Target, an AbrB/MazE/SpoVT family DNA-binding domain-containing protein from Halobacteria: MSEDAGVVTISKNGSVTIPAEVREVLSVKDQEALLRLPHVEVAERSDGGSSDRVESAGIVKMSEEGVVVIPVEVRTLLGIKGEKTYIRLKNISVGKKLSGGDGSE

Starting nanobody, numbered sequentially along the chain: QVQLQESGGGLVQPGGSLRLSCAASGSILRLYNVGWYRQAPGKQREPVAISHTDGSTMYAEPVKGRFTISRDNAQNKVYLQMNSLKPEDTAVYYCWLRRIITGRRSWGQGTQVTVSS

Folding the sequences together gives this model.
């Protein structure tokens, strides 16, 4: 199951909050998880315009609060390192739900 | 305690090819995003190619279509096939890993690639 998050803000440090409604549909509300981010697109600033740069960020860890960090090497290759800007996220899927202890039981 | 060792660098003429290898000891490579950075004289170290754990890849624009990253998780090896080499590709190339769970990176020592006629 995959879901689009639309245009979201990315901080200078690469932090992105996955919208709460997306997390609810994916059944990861209040849940640490590994997410697959196969489509990260740089969005133009205020009007949501797009660029030609679409890349995969692979698998990233999302906190219980819905925060992921896009790794610096991915942001550098997308040309947004060190900038607060907008990105578009499509086809987000859950790789693995993490309990407070990880997946080893 | 992951140790990375690059090999395969050298001197090559423009238009030539090289294949870089990186042996990663002390790791379970499938738990890592892996890749290559390079640093040309007088420039900052920059990412070149990334292989993600899910099989997806990214490349810097100047190398798209010419370089191919691959990995062998069973043998803990990472490769960079570099074709159609240009003088602008001259740099020290560094292998690196990033552990998915912690986000921490490890770096190799680097291997020199020189493209000159």
């Amino acid at each position: 199951m995959s879901e689009d998050a639309g245009v979201v803000t990315i901080s200078k440090n690469g932090s992105v909050t996955i919208p709460a409604e997306v997390r609810e549909v994916l059944s990861v509300k209040d849940q640490e998880a590994l997410l697959r981010l196969p489509h990260v697109e740089v969005a133009e600033r205020s009007d949501g315009g797009s660029s030609d740069r679409v890349e995969s960020a692979g698998i990233v860890k999302m906190s219980e609060e819905g925060v992921v960090v896009i790794p610096v090497e991915v942001r550098t290759l997308l040309g947004i390192k060190g900038e607060k800007t907008y990105i578009r996220l499509k086809n987000i899927s859950v790789g693995k739900k993490l309990s407070g202890g990880d997946g080893s039981e | 305690q992951v140790q990375l060792q690059e090999s395969g660098g050298g001197l090559v003429q423009p238009g030539g090819s090289l294949r870089l290898s990186c042996a990663a000891s002390g790791s379970i490579l499938r738990l890592y995003n892996v890749g290559w950075y390079r640093q040309a004289p007088g420039k900052q170290r920059e990412p070149v190619a990334i292989s993600h754990t899910d099989g997806s890849t990214m490349y810097a624009e100047p190398v798209k279509g010419r370089f191919t990253i691959s990995r062998d998780n069973a043998q803990n090896k990472v490769y960079l096939q570099m074709n159609s080499l240009k003088p602008e590709d001259t740099a020290v190339y560094y292998c690196w890993l990033r552990r998915i769970i912690t986000g921490r990176r490890s770096w190799g020592q680097g291997t020199q690639v020189t493209v000159s006629s």

Every structure and binding outcome described here is computed rather than measured.

## Design 1

Problem: The starting nanobody is the parent. Its CDR1 Asn33 grazes target Ile59. In CDR3, Arg98 and Arg105 form salt bridges with target Glu73, and Arg98 also touches target Pro71. Summarise the predicted binding consequence of N33I, R98L and R105I together.

Solution: Greatly reduced predicted binding, with no reliable pose. Replacing both arginines with hydrophobic residues may leave Glu73's charge uncompensated, though no mutation is tested alone.

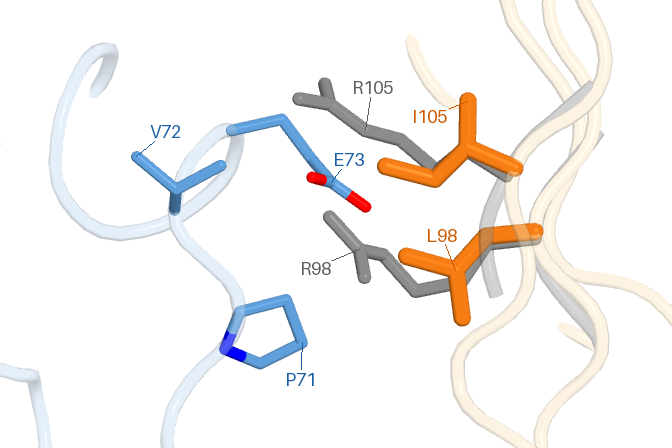
R98L and R105I, overlaid on the parent's pose near target Pro71 and Glu73, with old side chains gray, new ones orange and target residues blue. In every panel, a dashed line is a polar contact in that particular model; the text goes by what most predictions agree on, which may be fewer bonds.

## Design 2

Problem: In CDR2, His52 rests on target Ala57 and Gly58, and Met58 on target Glu55, Val74 and Leu77. Arg105 pairs with target Glu73. Is predicted binding preserved, improved or reduced following H52T, M58I and R105T?

Solution: Sharply reduced, and the model cannot place the nanobody confidently. Threonine may cover the target strand less well than histidine, but any of the mutations could contribute.

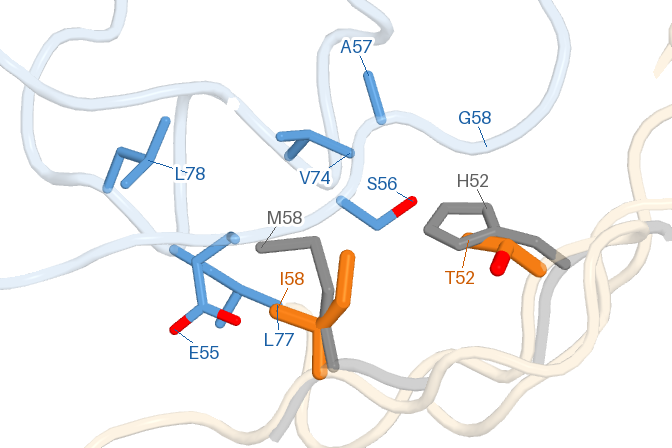
M58I and H52T near target Glu55, Ala57, Gly58, Val74 and Leu77.

## Design 3

Problem: CDR2's Ile50 lies against the target helix at Glu73, Val74 and Leu77. Asp54 touches target Ile59 and forms a salt bridge with target Arg36, while binder Ser56 hydrogen-bonds to target Ser56. Which way does predicted binding move with I50Y, D54H and S56L?

Solution: Steeply downward, without a dependable pose. Tyrosine may crowd the helix, and the other mutations remove a negative charge and a hydroxyl that both have partners.

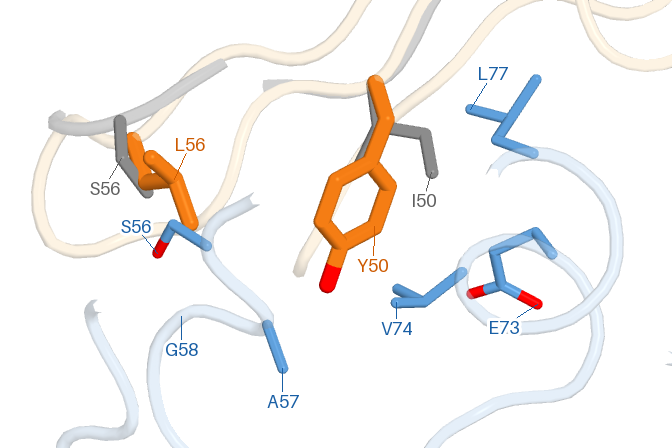
I50Y and S56L, overlaid on the parent's pose near target Ser56, Glu73, Val74 and Leu77.

## Design 4

Problem: His52, Asp54 and binder Ser56 meet the target at Arg36 and from Ser56 to Ile59. Is the H52M, D54T, S56L version predicted to bind better than the parent?

Solution: No, it is predicted to be far poorer, and its placement is uncertain. Losing the ring, salt bridge and hydroxyl together probably leaves CDR2 with too little to grip.

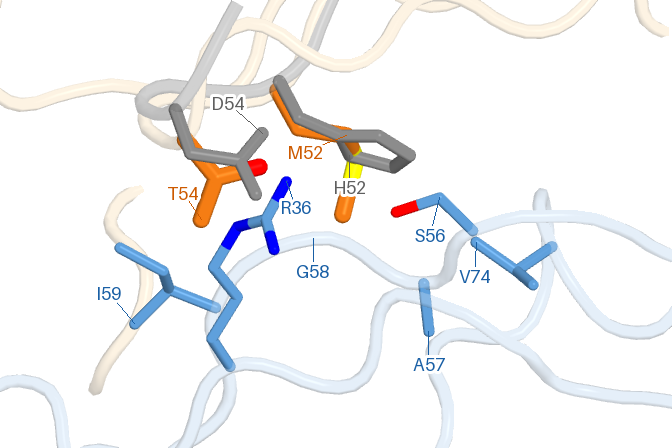
D54T and H52M, overlaid on the parent's pose near target Arg36, Ala57, Gly58 and Ile59.

## Design 5

Problem: Ile100 in CDR3 leans on target Ile59. Rate I100V for predicted binding: helps, hurts or neutral?

Solution: Neutral, so the parent stays. Valine still reaches Ile59, suggesting that isoleucine's extra carbon adds little.

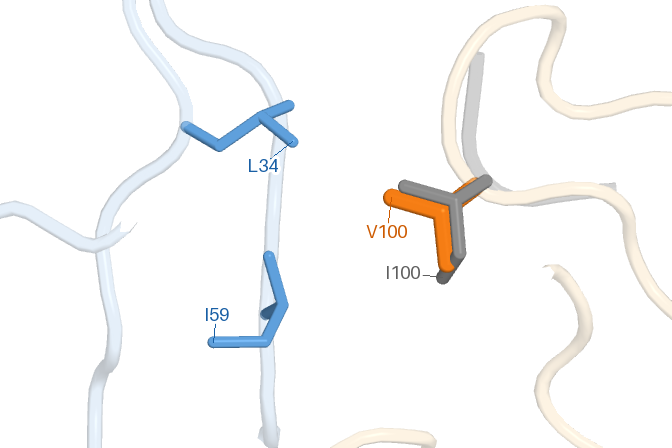
I100V beside target Leu34 and Ile59.

## Design 6

Problem: Asn33 makes only glancing contact with target Ile59. Summarise the predicted effect of N33L.

Solution: Enhanced predicted binding, and this becomes the parent. Leu33 packs against target Pro71, whose nonpolar ring plausibly suits leucine better than an amide. His52 gains contact with target Ser56, including a hydrogen bond to its backbone. Arg98 leaves Pro71, and Asp54 loses its packing on target Arg36 and Ile59 but keeps the salt bridge.

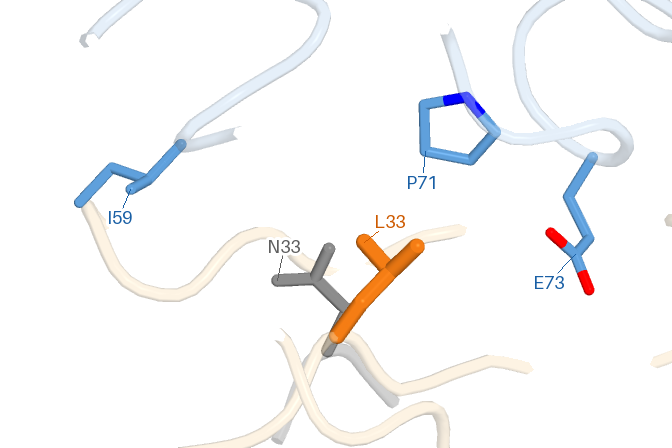
N33L beside target Ile59, Pro71 and Glu73.

## Design 7

Problem: CDR2's Tyr59 just brushes target Leu77. Is predicted binding preserved, improved or reduced following Y59F?

Solution: Preserved, and the mutation is not kept. Phenylalanine is equally peripheral, so the hydroxyl appears dispensable. Framework Tyr37 gains a hydrogen bond to target Glu73 without evident benefit.

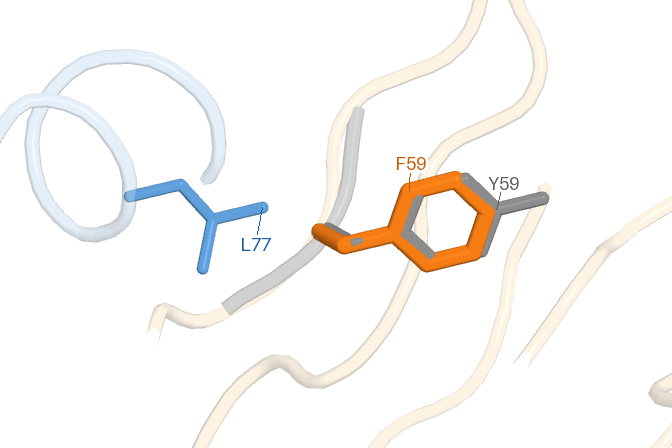
Y59F beside target Leu77.

## Design 8

Problem: Asp54 holds a salt bridge with target Arg36. Indicate the direction of any predicted change with D54S.

Solution: Downward: predicted binding deteriorates. Ser54 makes no lasting contact with the target. This single mutation suggests that the negative charge opposite Arg36 is useful.

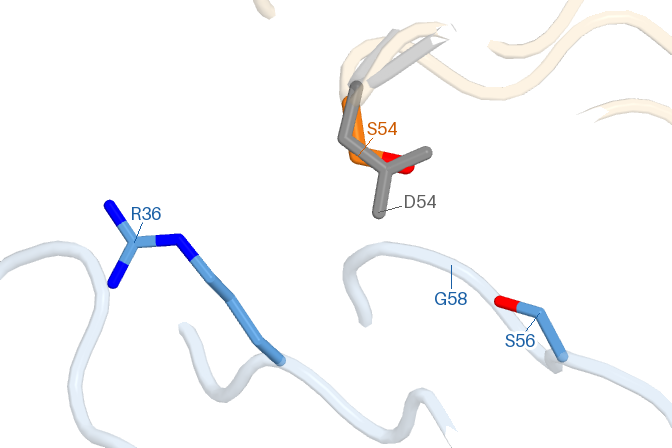
D54S near target Arg36, Ser56 and Gly58.

## Design 9

Problem: Leu33 touches target Pro71, His52 lies along target Ser56 to Gly58 with a backbone hydrogen bond, and Arg105 pairs with target Glu73. Is the L33V, H52D, R105K version predicted to be the better binder?

Solution: No, it is predicted to be much poorer, with no trustworthy pose. Lysine keeps the charge, so shortening Leu33 or placing a carboxylate against the target backbone seems the likelier cause.

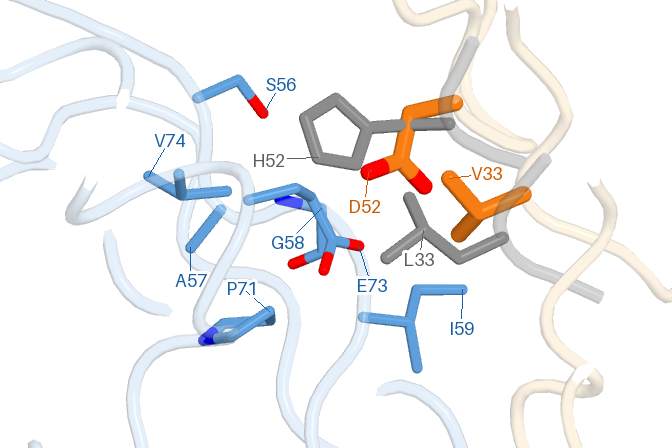
H52D and L33V near target Ser56, Ala57, Gly58 and Pro71.

## Design 10

Problem: Ile100 still contacts target Ile59 in the parent carrying Leu33. Does I100V help or hurt predicted binding here, or is it neutral?

Solution: Neutral again, and Ile100 stays. Valine preserves the contact, so either branched hydrophobic residue seems adequate.

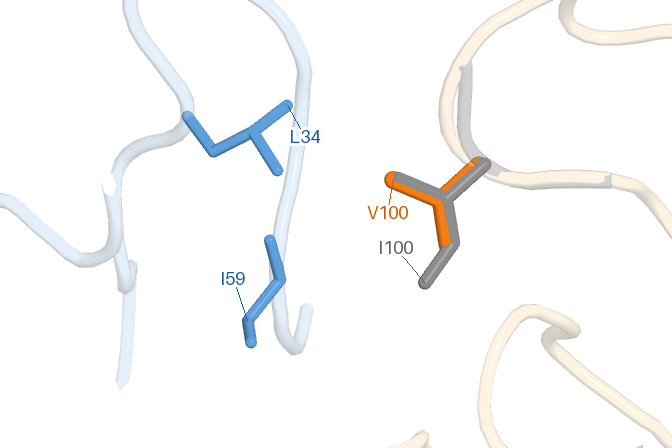
I100V near target Leu34 and Ile59.

## Design 11

Problem: Met58 sits against target Glu55, Val74, Leu77 and Leu78. Summarise the predicted consequence of M58L.

Solution: Essentially unaltered predicted binding, so the parent stands. Leucine touches the same residues, and Arg98 regains target Pro71. Similar bulk and hydrophobicity probably explain the tie.

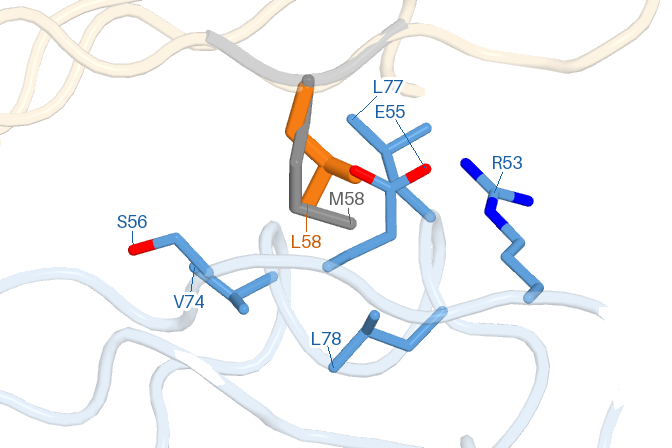
M58L among target Glu55, Val74, Leu77 and Leu78.

## Design 12

Problem: In CDR3, Trp96 packs against target Glu73, Arg105 pairs with that glutamate, and Ile100 touches target Ile59. Is predicted binding preserved, improved or reduced following W96M, I100R and R105G?

Solution: Greatly reduced, and no convincing pose emerges. Glu73 loses an aromatic neighbour and a charged partner while hydrophobic Ile59 is offered a charge. Any of these could matter.

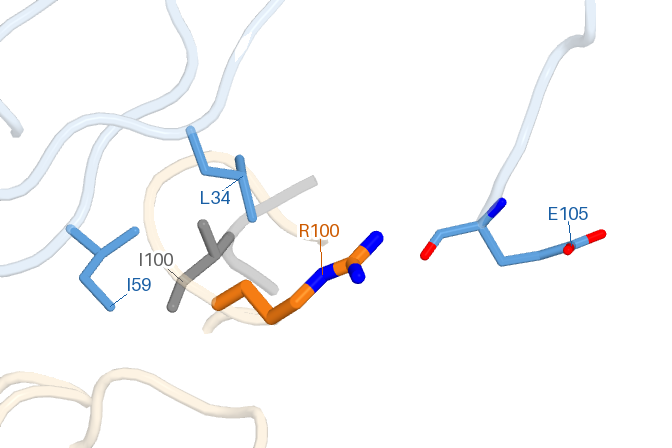
I100R, overlaid on the parent's pose near target Leu34, Ile59 and Glu105.

## Design 13

Problem: CDR3's Arg99 has no consistent contact with the target. Which way, if any, does R99T move predicted binding?

Solution: No appreciable change is predicted, and Arg99 stays. Threonine also makes no lasting contact, which probably explains the tolerance. The hydrogen bond from Tyr37 to target Glu73 appears here too.

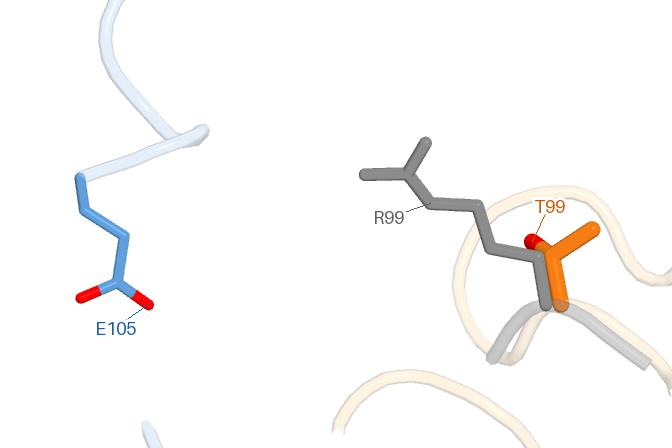
R99T with target Glu105.

## Design 14

Problem: His52 covers target Ser56, Ala57 and Gly58 and hydrogen-bonds to the backbone of that serine. Is the H52F version predicted to outperform the parent?

Solution: No, it is predicted to be far poorer, and this mutation alone removes any reliable pose. Phenylalanine is larger and lacks ring nitrogens, so the site apparently needs histidine's compact shape, its hydrogen bonding, or both.

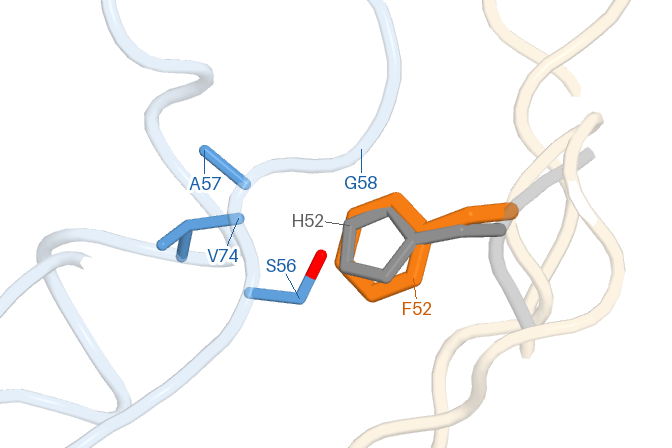
H52F near target Ser56, Ala57, Gly58 and Val74.

## Design 15

Problem: Met58 contacts target Glu55, Val74, Leu77 and Leu78. Rate M58G for predicted binding: helps, hurts or neutral?

Solution: It helps greatly in the prediction and gives the new parent. Gly58 of the binder only skims target Glu55 and Leu77, while Asp54 packs against target Arg36 again. The contacts hardly explain so large a gain. Removing bulk or freeing the backbone may let CDR2 settle better, which would fit leucine merely matching methionine.

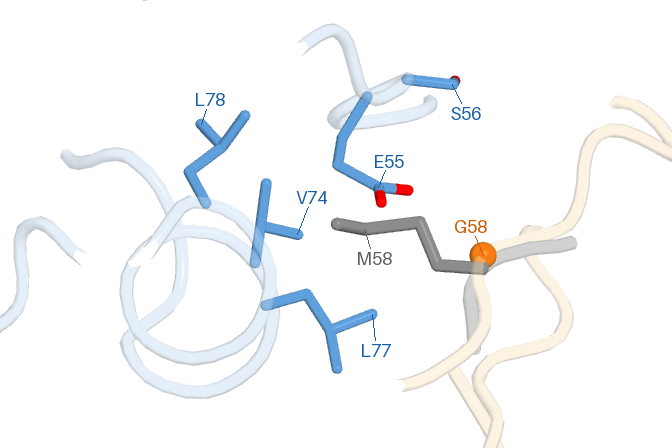
M58G near target Glu55, Val74, Leu77 and Leu78.

## Design 16

Problem: Ile50 rests on target Glu73, Val74 and Leu77, CDR2's Thr53 grazes target Ile59, and Arg105 forms a salt bridge with Glu73. Summarise the predicted consequence of I50L, T53P and R105N.

Solution: Enhanced predicted binding, and all three mutations pass into the new parent. Leu50 keeps the helix contacts, and Pro53 packs against Ile59, perhaps also stiffening CDR2. Asn105 makes no lasting contact, and framework Pro47 loses target Leu77. Credit cannot be divided, but the Arg105 salt bridge appears expendable here, where Arg98 remains.

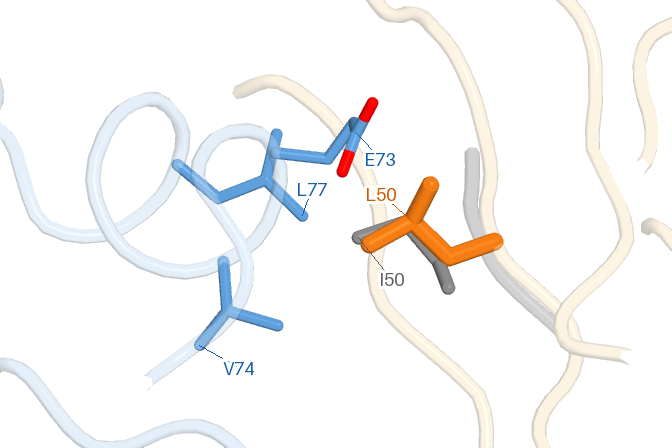
I50L against target Glu73, Val74 and Leu77.

## Design 17

Problem: Binder Ser56 hydrogen-bonds to target Ser56. Is predicted binding preserved, improved or reduced following S56K?

Solution: Sharply reduced. Lysine touches the target serine without that bond, and Asp54 loses target Arg36 and Ile59, salt bridge included. A long, positive side chain may displace the loop or compete with Arg36 for Asp54.

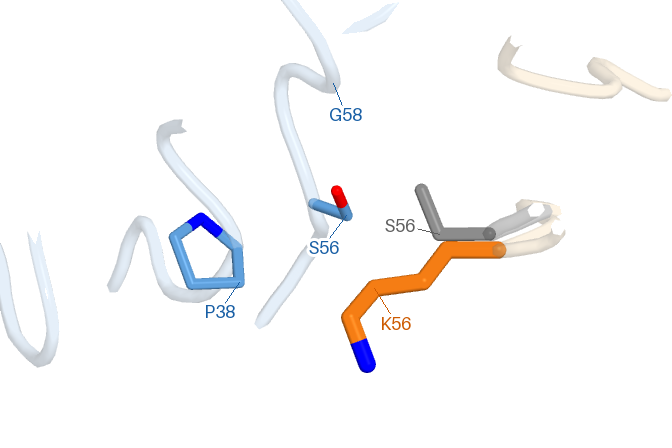
S56K near target Pro38, Ser56 and Gly58.

## Design 18

Problem: His52 lies along target Ser56 to Gly58, Pro53 touches target Ile59, and Arg98 pairs with target Glu73. Indicate the direction of any predicted change with H52F, P53S and R98G.

Solution: Far downward, with the modelled pose left uncertain. H52F alone did this to an earlier parent, so the result says little about the other mutations.

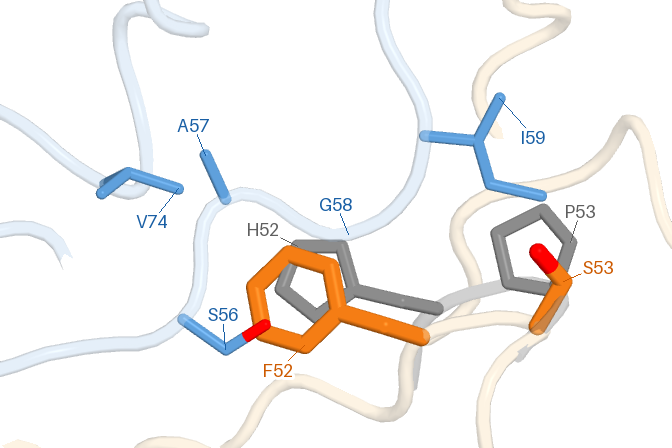
H52F and P53S near target Ser56, Ala57, Gly58 and Ile59.

## Design 19

Problem: CDR1's Leu31 has no stable contact with the target. Is the L31R version predicted to be a better binder than the parent?

Solution: No, they are predicted to be on par, and Leu31 stays. Arginine finds no steady partner either, suggesting that this position lies outside the interface.

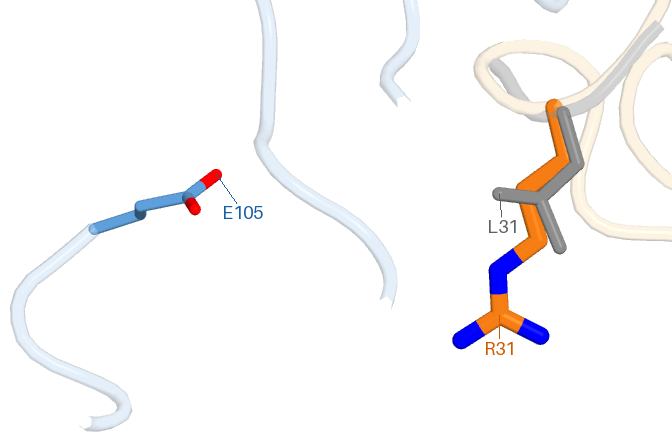
L31R with target Glu105.

## What the predictions favor

Design 16 is the best overall, carrying N33L, I50L, T53P, M58G and R105N. It is predicted to bind far better than the starting nanobody, with a confidently modelled interface.

Final sequence: QVQLQESGGGLVQPGGSLRLSCAASGSILRLYLVGWYRQAPGKQREPVALSHPDGSTGYAEPVKGRFTISRDNAQNKVYLQMNSLKPEDTAVYYCWLRRIITGRNSWGQGTQVTVSS

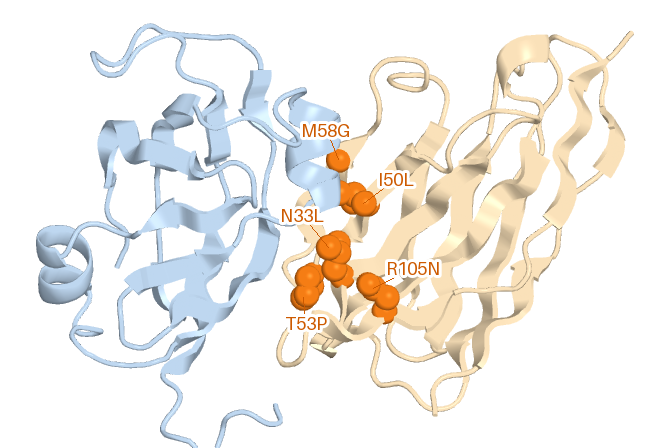
The final complex, with the target pale blue, the binder pale orange and side chains that differ from the start as orange spheres.

Along the target's strands, the predictions favor a small, polar set of CDR2 side chains: His52 against target Ser56 to Gly58, Asp54 opposite target Arg36, and binder Ser56 bonded to the target serine. Glycine is preferred to methionine or leucine at binder position 58. Target Ile59 takes nonpolar contacts from Pro53 and Ile100, where valine also serves.

Around the target helix, they favor Leu33 on target Pro71 and a medium aliphatic residue at binder position 50 against target Val74 and Leu77. Target Glu73 is surrounded by the binder's Tyr37, Pro47, Trp96 and Arg98, although none is tested alone. The same caution applies to Lys64, paired with target Glu55, and Ile101, which touches target Leu34 and hydrogen-bonds through the backbone to target Lys61.

Binder positions 31, 59 and 99 tolerate the mutations tried, and position 105 can do without arginine. The predictions argue against replacing His52, removing Asp54's charge or placing lysine at position 56. Less certainly, they also disfavor leaving target Glu73 without a positive partner.